# Fitting an antibody to a cold-shock protein

A phenylalanine on one strand of a Bacteroidota cold-shock protein is the landmark of this site, where the heavy and light chains of an antibody Fv both meet their target.

Target: MIREGVVVFFNKLRGFGSICSNHEIFAFVARDVKGAIYTFNEVTFLVKETLSGKRAYEIKLLIRNLFAERK

Starting Fv: VH: EVQLVESGGGVVQPGGSLRLSCVASGFTFRRHVMNWVRQAPGKGLEWVAFVVPKYPADYYAESVRGRFTISRDDSKNTVFLQMDSLRPEDTAIYYCAKYERYIRGGSESIYLDHWGQGTLVTVSS VL: QSALTQPASVSGSPGQSITISCTGTSSDVENYDHVSWYRQHPGEAPKAIIFDNSRRLSGISNRFSGSKFGNTASLTISGLQAEDEADYYCAAFREIRGTLFGGGTKVTVL

A model of the two together, with the target as the first chain:
Amino acid sequence: MIREGVVVFFNKLRGFGSICSNHEIFAFVARDVKGAIYTFNEVTFLVKETLSGKRAYEIKLLIRNLFAERK
Amino acid sequence: EVQLVESGGGVVQPGGSLRLSCVASGFTFRRHVMNWVRQAPGKGLEWVAFVVPKYPADYYAESVRGRFTISRDDSKNTVFLQMDSLRPEDTAIYYCAKYERYIRGGSESIYLDHWGQGTLVTVSS
Amino acid sequence: QSALTQPASVSGSPGQSITISCTGTSSDVENYDHVSWYRQHPGEAPKAIIFDNSRRLSGISNRFSGSKFGNTASLTISGLQAEDEADYYCAAFREIRGTLFGGGTKVTVL
């Protein structure tokens, strides 16, 4: 199930970051990022269970038409 | 033109509470991370907290963790700082400020591109 | 714990150039790759003047220039004018720890 969120930080030098979605935090690693994303970008991602908890993968920049947003 | 207007400052006793507000205009508020930064009289700048938009996550300086709560209402273009268990060392001008991101060559920088005028909080007996 | 060290004060005469240093002191944890600079006139809010080490915000005079070598960033003000008398802060983004500011430098125009 595809989720939407915001990158809270992405430390490219160390190869990790976190995404927030609905008050929940998802860790990720750089190799799971598809294309270029940056700190505070909106993204889509998938969630997988790991031994240390939930992780984000298949992370992609969310391109959104602002004029199409409701209300 | 970007505007950030803080309010809610005042005089309180140690242990008291205050709630600060910052009303924003001139940019797409729901796309920006908002900050509080404070400055004690005659002292330097100290970052206090930021809150991420849309899918909120909030982060704090260690000196205020557990006592202050940052929040936002994207429908009103407003960021808040709830300050509880206030101490004399919390006396400061509190500024609302927004993060901006600059990207070049696969790298990025994060900086505070716009600041409000500040609101004064005084904690004394 | 980490700190950005600035001199407490720097002074110069009108027309001269001055430089404010900003040196990171916590070298084992991280390298401060992207420094920003803020000017604060007395009684006013801070204003961003430089970001990404050397880039000026819109409307900022080209008399202000920034650079960074290793763990030390520098802000240079050329053609010093009375209006440059202010406090100047360097800063760096520390991810979930937010923005770390230097201690500030008071610039005096003699």

All structures and binding effects here are computed, and none has been measured. Binder residues are marked heavy or light, and all others belong to the target. Numbering is sequential along each chain, rather than following an antibody scheme.

## CDR-H3 and the Tyr38 to Phe40 stretch

What does heavy I103V/I110S do to the strength of the complex?

Prediction: Weakens it. In the starting design, heavy Ile103 rests against Tyr38, and heavy Ile110 against Thr39 and Phe40. The candidate has no reliable bound structure. Smaller side chains probably cover these rings less well, though neither swap is tested alone. Both isoleucines stay.

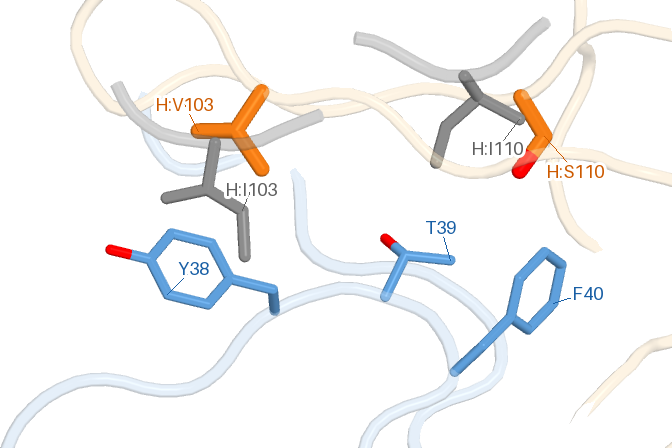
Heavy I103V/I110S beside Tyr38, Thr39 and Phe40, with old side chains gray, new ones orange and target residues blue. These views use one predicted model apiece and draw its polar contacts as dashes; a bond that most other predictions lack is treated as absent in the text.

Would heavy E108Q tighten or loosen the grip on the target?

Prediction: Tighten it. Glutamine keeps glutamate's packing against Tyr38 and its hydrogen bond to the Thr39 backbone, while giving up the other Thr39 contacts. A neutral amide may be easier to bury here than a charge. Elsewhere, heavy Phe50 and heavy Val52 reach Phe40, heavy Tyr55 moves its hydrogen bond from Glu4 to Glu42, and heavy Pro56 and heavy Arg101 lose theirs. This becomes the working design.

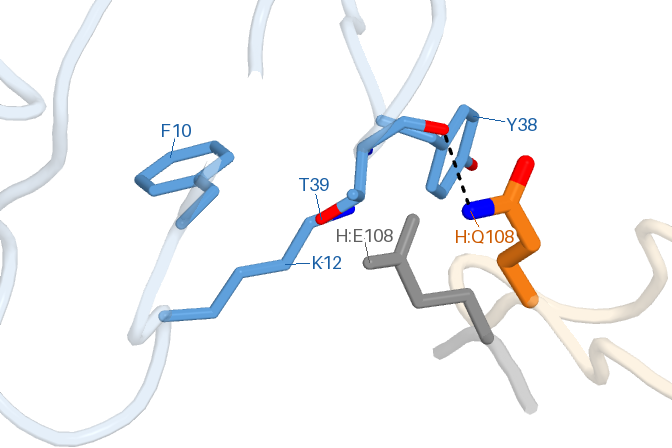
Heavy E108Q with target Phe10, Lys12, Tyr38 and Thr39.

After heavy R101K, does the Fv bind more or less avidly?

Prediction: Apparently neither; binding looks unchanged. Arginine and lysine both merely graze Thr39, Phe40 and Asn41, so exchanging one positive side chain for another seems to disturb little. Arginine stays.

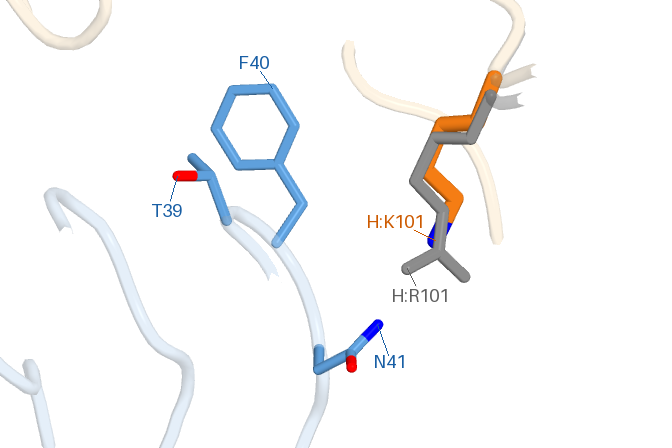
Heavy R101K with target Thr39, Phe40 and Asn41.

## CDR-H2 and the CDR3 loops across the strands

What does heavy Y55F with light E95M do to affinity?

Prediction: Lowers it sharply. Heavy Tyr55 lies across Glu4, Gly5 and Val6 and hydrogen-bonds to Glu42, while light Glu95 touches Phe9 and hydrogen-bonds to Thr39. Both swaps remove polar groups, which may be why no convincing complex emerges. Their effects cannot be separated, and neither is kept.

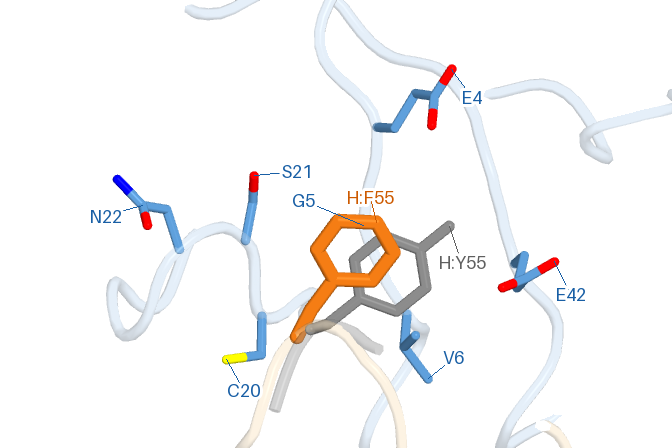
Heavy Y55F with target Glu4, Gly5, Val6 and Glu42.

Quick check on heavy Y55M/I103F: gain, loss or wash?

Prediction: Loss. Heavy Met55 still meets Glu4 and Gly5 and leans on Ser21 and Asn22, but it loses Val6, Glu42 and the backbone hydrogen bond with Asn22. Heavy Phe103 touches Tyr38 as isoleucine does, and light Ile96 gains Phe9. The lost contacts suggest methionine as the cause without proving it. The pair is dropped.

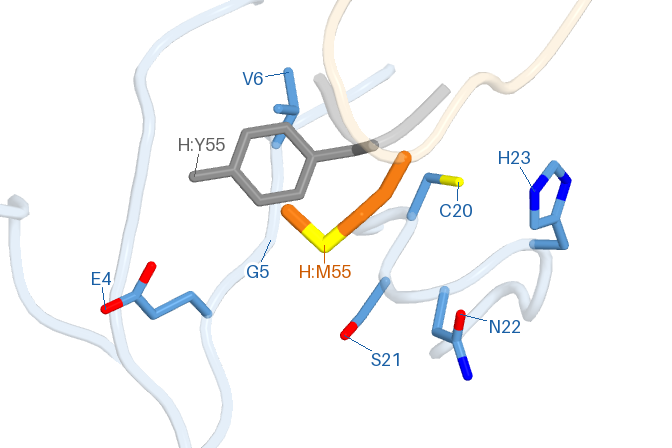
Heavy Y55M with target Glu4, Gly5, Val6, Ser21 and Asn22.

What does heavy Y55W/Q108N do to the strength of the complex?

Prediction: Weakens it greatly. The Fv cannot be placed with confidence, so the new contacts are unknown. Tryptophan may be too bulky beside Val6 and Glu42, and asparagine may be too short to reach the Thr39 backbone. The working design stands.

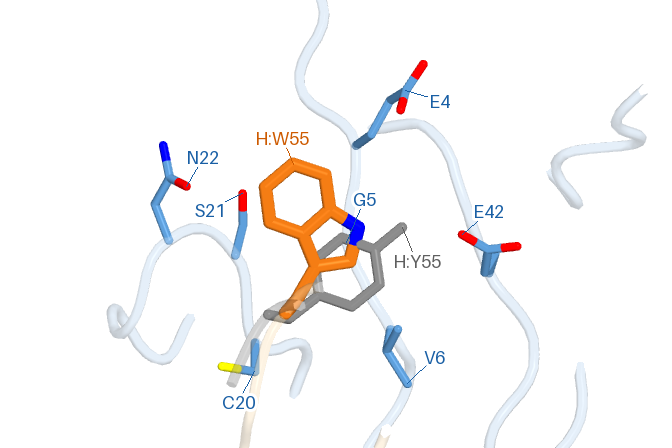
Heavy Y55W with target Glu4, Val6, Asn22 and Glu42.

## Around the target's aromatic rings

Would heavy F50M/I103K tighten or loosen the grip?

Prediction: Loosen it considerably. The swaps replace a ring against Phe40 with a flexible chain and a hydrophobic neighbor of Tyr38 with a charged one. Either could spoil the packing, but there is no dependable bound structure to inspect. Neither carries forward.

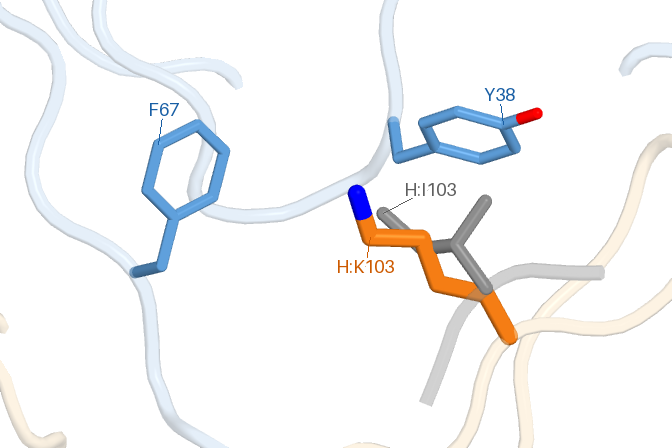
Heavy I103K with target Tyr38 and Phe67.

After light F93T, does the Fv bind more or less avidly?

Prediction: Far less avidly, it seems. Light Phe93, in CDR-L3, presses against Thr39 and Phe40, and with threonine the model finds no convincing fit. The swap is made alone, so the loss belongs to it, probably because a small polar side chain cannot supply the ring's broad surface. Phenylalanine stays.

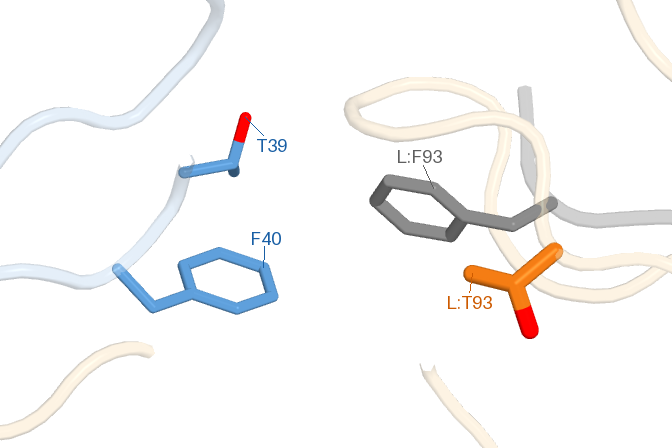
Light F93T with target Thr39 and Phe40.

What does heavy R101Y with light F93S do to affinity?

Prediction: Nothing meaningful; affinity holds steady. Light Ser93 loses the phenylalanine's contacts, but heavy Tyr101 settles against Phe40, which arginine only brushes. Heavy Tyr55 also regains its bond to Glu4. A ring from one chain may compensate for a ring lost from the other, although serine might simply be better tolerated than threonine. The working design is unchanged.

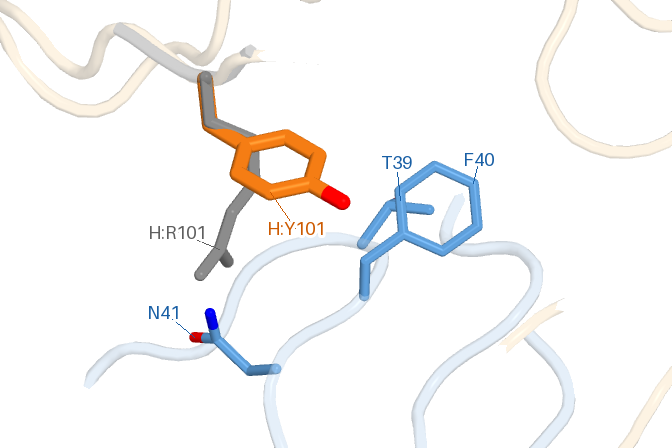
Heavy R101Y with target Thr39, Phe40 and Asn41.

## The tips of the heavy loops

Is heavy Y55H a gain, a loss or a wash?

Prediction: A wash. Histidine still covers Glu4, Gly5 and Val6 and adds Ser21. The hydrogen bonds with Glu42 and Asn22 disappear, while heavy Lys54 gains packing against Glu42. Those bonds therefore look dispensable, at least with a polar ring here. Tyrosine is retained.

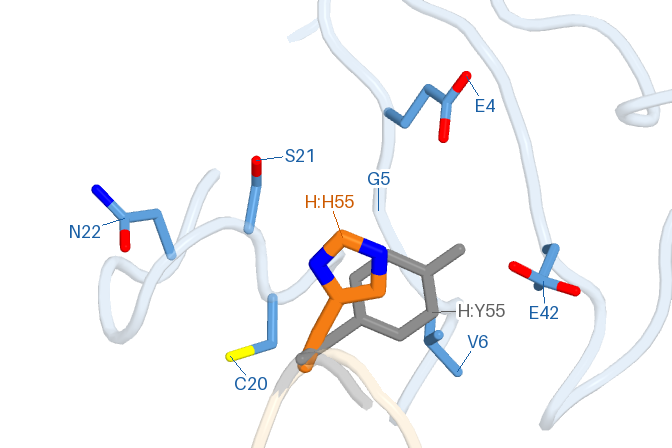
Heavy Y55H with target Glu4, Gly5, Val6, Ser21 and Glu42.

What does heavy G106W/Q108V do to the strength of the complex?

Prediction: Weakens it. Heavy Trp106 gains a backbone hydrogen bond to Lys12, and heavy Tyr55 bonds to Glu4. Heavy Val108 keeps Tyr38 but loses the bond to the Thr39 backbone, and light Glu95 also lets go of Thr39. The losses at Thr39 plausibly outweigh the gains, though tryptophan's bulk may contribute. Both swaps are discarded.

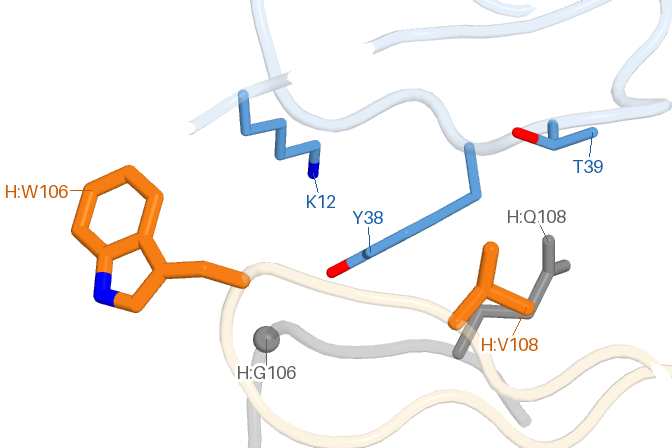
Heavy G106W/Q108V with target Lys12, Tyr38 and Thr39.

Would heavy P56N/D58E tighten or loosen the grip?

Prediction: Tighten it. The swapped residues' own contacts do not explain this: heavy Asn56 gives up proline's contact with His23, and heavy position 58 has no lasting partner before or after. Nearby, heavy Lys54 gains a salt bridge to Glu4 and is no longer close to the like charge of Arg64, so CDR-H2 may settle into a better electrostatic fit. Light Phe51 also meets Arg70. Both swaps join the working design.

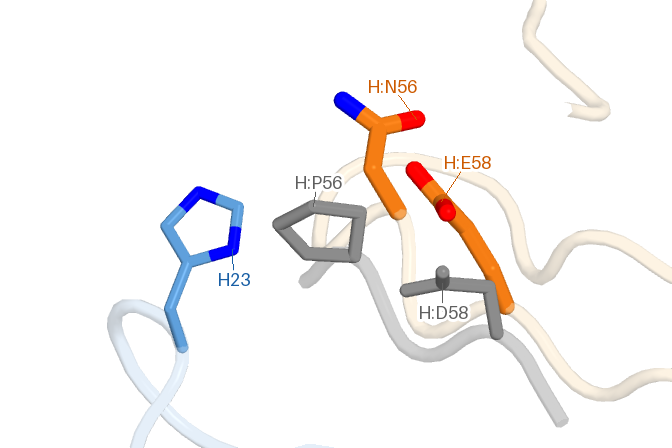
Heavy P56N/D58E with target His23.

## CDR-L3 and the rim of the site

After heavy R101K with light E95A, does the Fv bind more or less avidly?

Prediction: Much less avidly, it seems. No trustworthy complex emerges. Alanine cannot reproduce light Glu95's side-chain bond to Thr39 and offers Phe9 less surface. The earlier neutral result for heavy R101K points toward the light swap, but heavy Arg101 now rests against Phe40, so lysine may cost something too. Neither is kept.

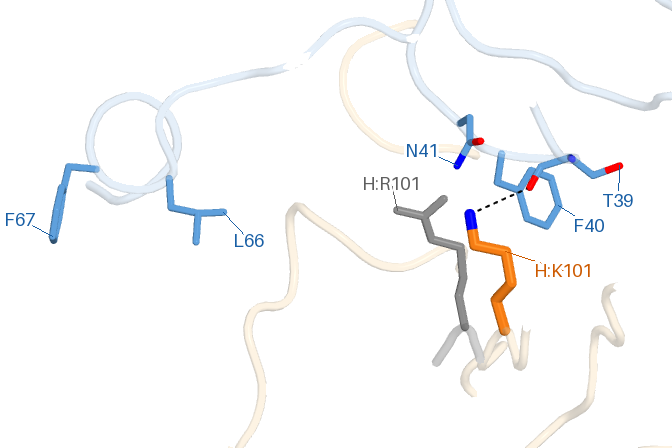
Heavy R101K with target Thr39, Phe40, Asn41, Leu66 and Phe67.

What does light I96E do to affinity?

Prediction: Nothing meaningful. Isoleucine only skims Val8 and Phe9, whereas glutamate lies against Phe9. The closer contact may be offset by the cost of drawing a charge out of water. Isoleucine stays.

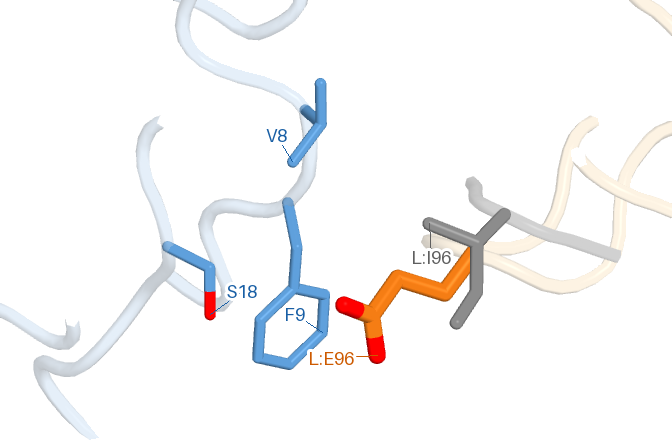
Light I96E with target Val8, Phe9 and Ser18.

Quick check on heavy R31Y with light R94A: gain, loss or wash?

Prediction: Gain. In CDR-H1, heavy Arg31 grazes Asn65 and Phe67, and its replacement grazes Asn65 and Ala68. Light position 94 has no stable target contact either way, and light Phe51 loses Arg70. These contacts leave the result unexplained. Removing two positive charges or changing loop shape might help, but neither swap can be credited alone. Both are kept.

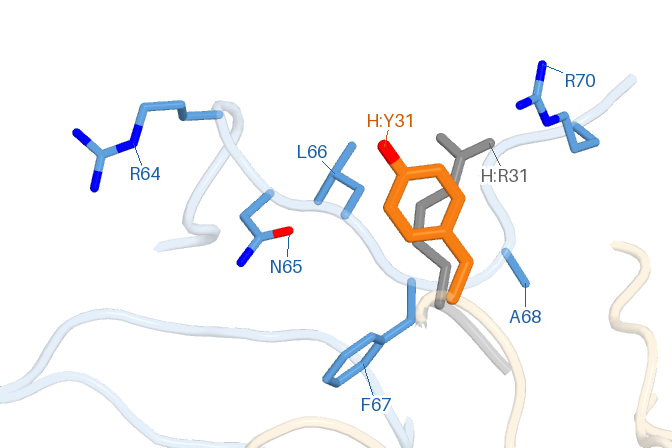
Heavy R31Y with target Arg64, Asn65, Phe67, Ala68 and Arg70.

## The whole interface

The best design carries heavy R31Y/P56N/D58E/E108Q and light R94A. It is predicted to bind far better than the starting Fv, with moderate confidence in the modelled interface.

Final Fv: VH: EVQLVESGGGVVQPGGSLRLSCVASGFTFRYHVMNWVRQAPGKGLEWVAFVVPKYNAEYYAESVRGRFTISRDDSKNTVFLQMDSLRPEDTAIYYCAKYERYIRGGSQSIYLDHWGQGTLVTVSS VL: QSALTQPASVSGSPGQSITISCTGTSSDVENYDHVSWYRQHPGEAPKAIIFDNSRRLSGISNRFSGSKFGNTASLTISGLQAEDEADYYCAAFAEIRGTLFGGGTKVTVL

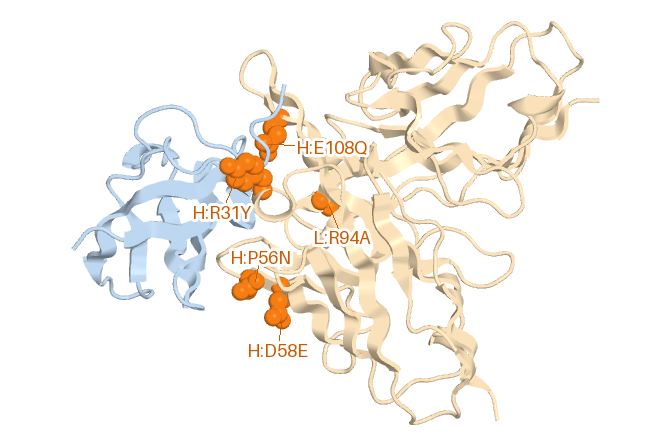
The final complex, with the target pale blue, the binder pale orange and side chains that differ from the start as orange spheres.

The predictions favor a hydrophobic, largely aromatic enclosure for target Phe40, built from heavy Val33, Phe50, Val52, Tyr99 and Ile110 together with light Phe93 and bordered by heavy Arg101. Beside it, they favor isoleucine at heavy 103 against Tyr38, neutral glutamine at heavy 108 reaching the Thr39 backbone, and glutamate at light 95 spanning Phe9 and Thr39. Support for the choices at heavy 50, 103 and 110 and light 95 comes only from paired swaps and modelled contacts.

On the acidic patch, they favor a polar ring at heavy 55, either tyrosine or histidine, with positive heavy Lys54 bridging Glu4 and Glu42. Light 96 appears more forgiving. The changes to avoid, by these predictions, are thinning the packing around Tyr38 and Phe40 without replacing it, and removing the groups at heavy 108 and light 95 that hydrogen-bond to Thr39.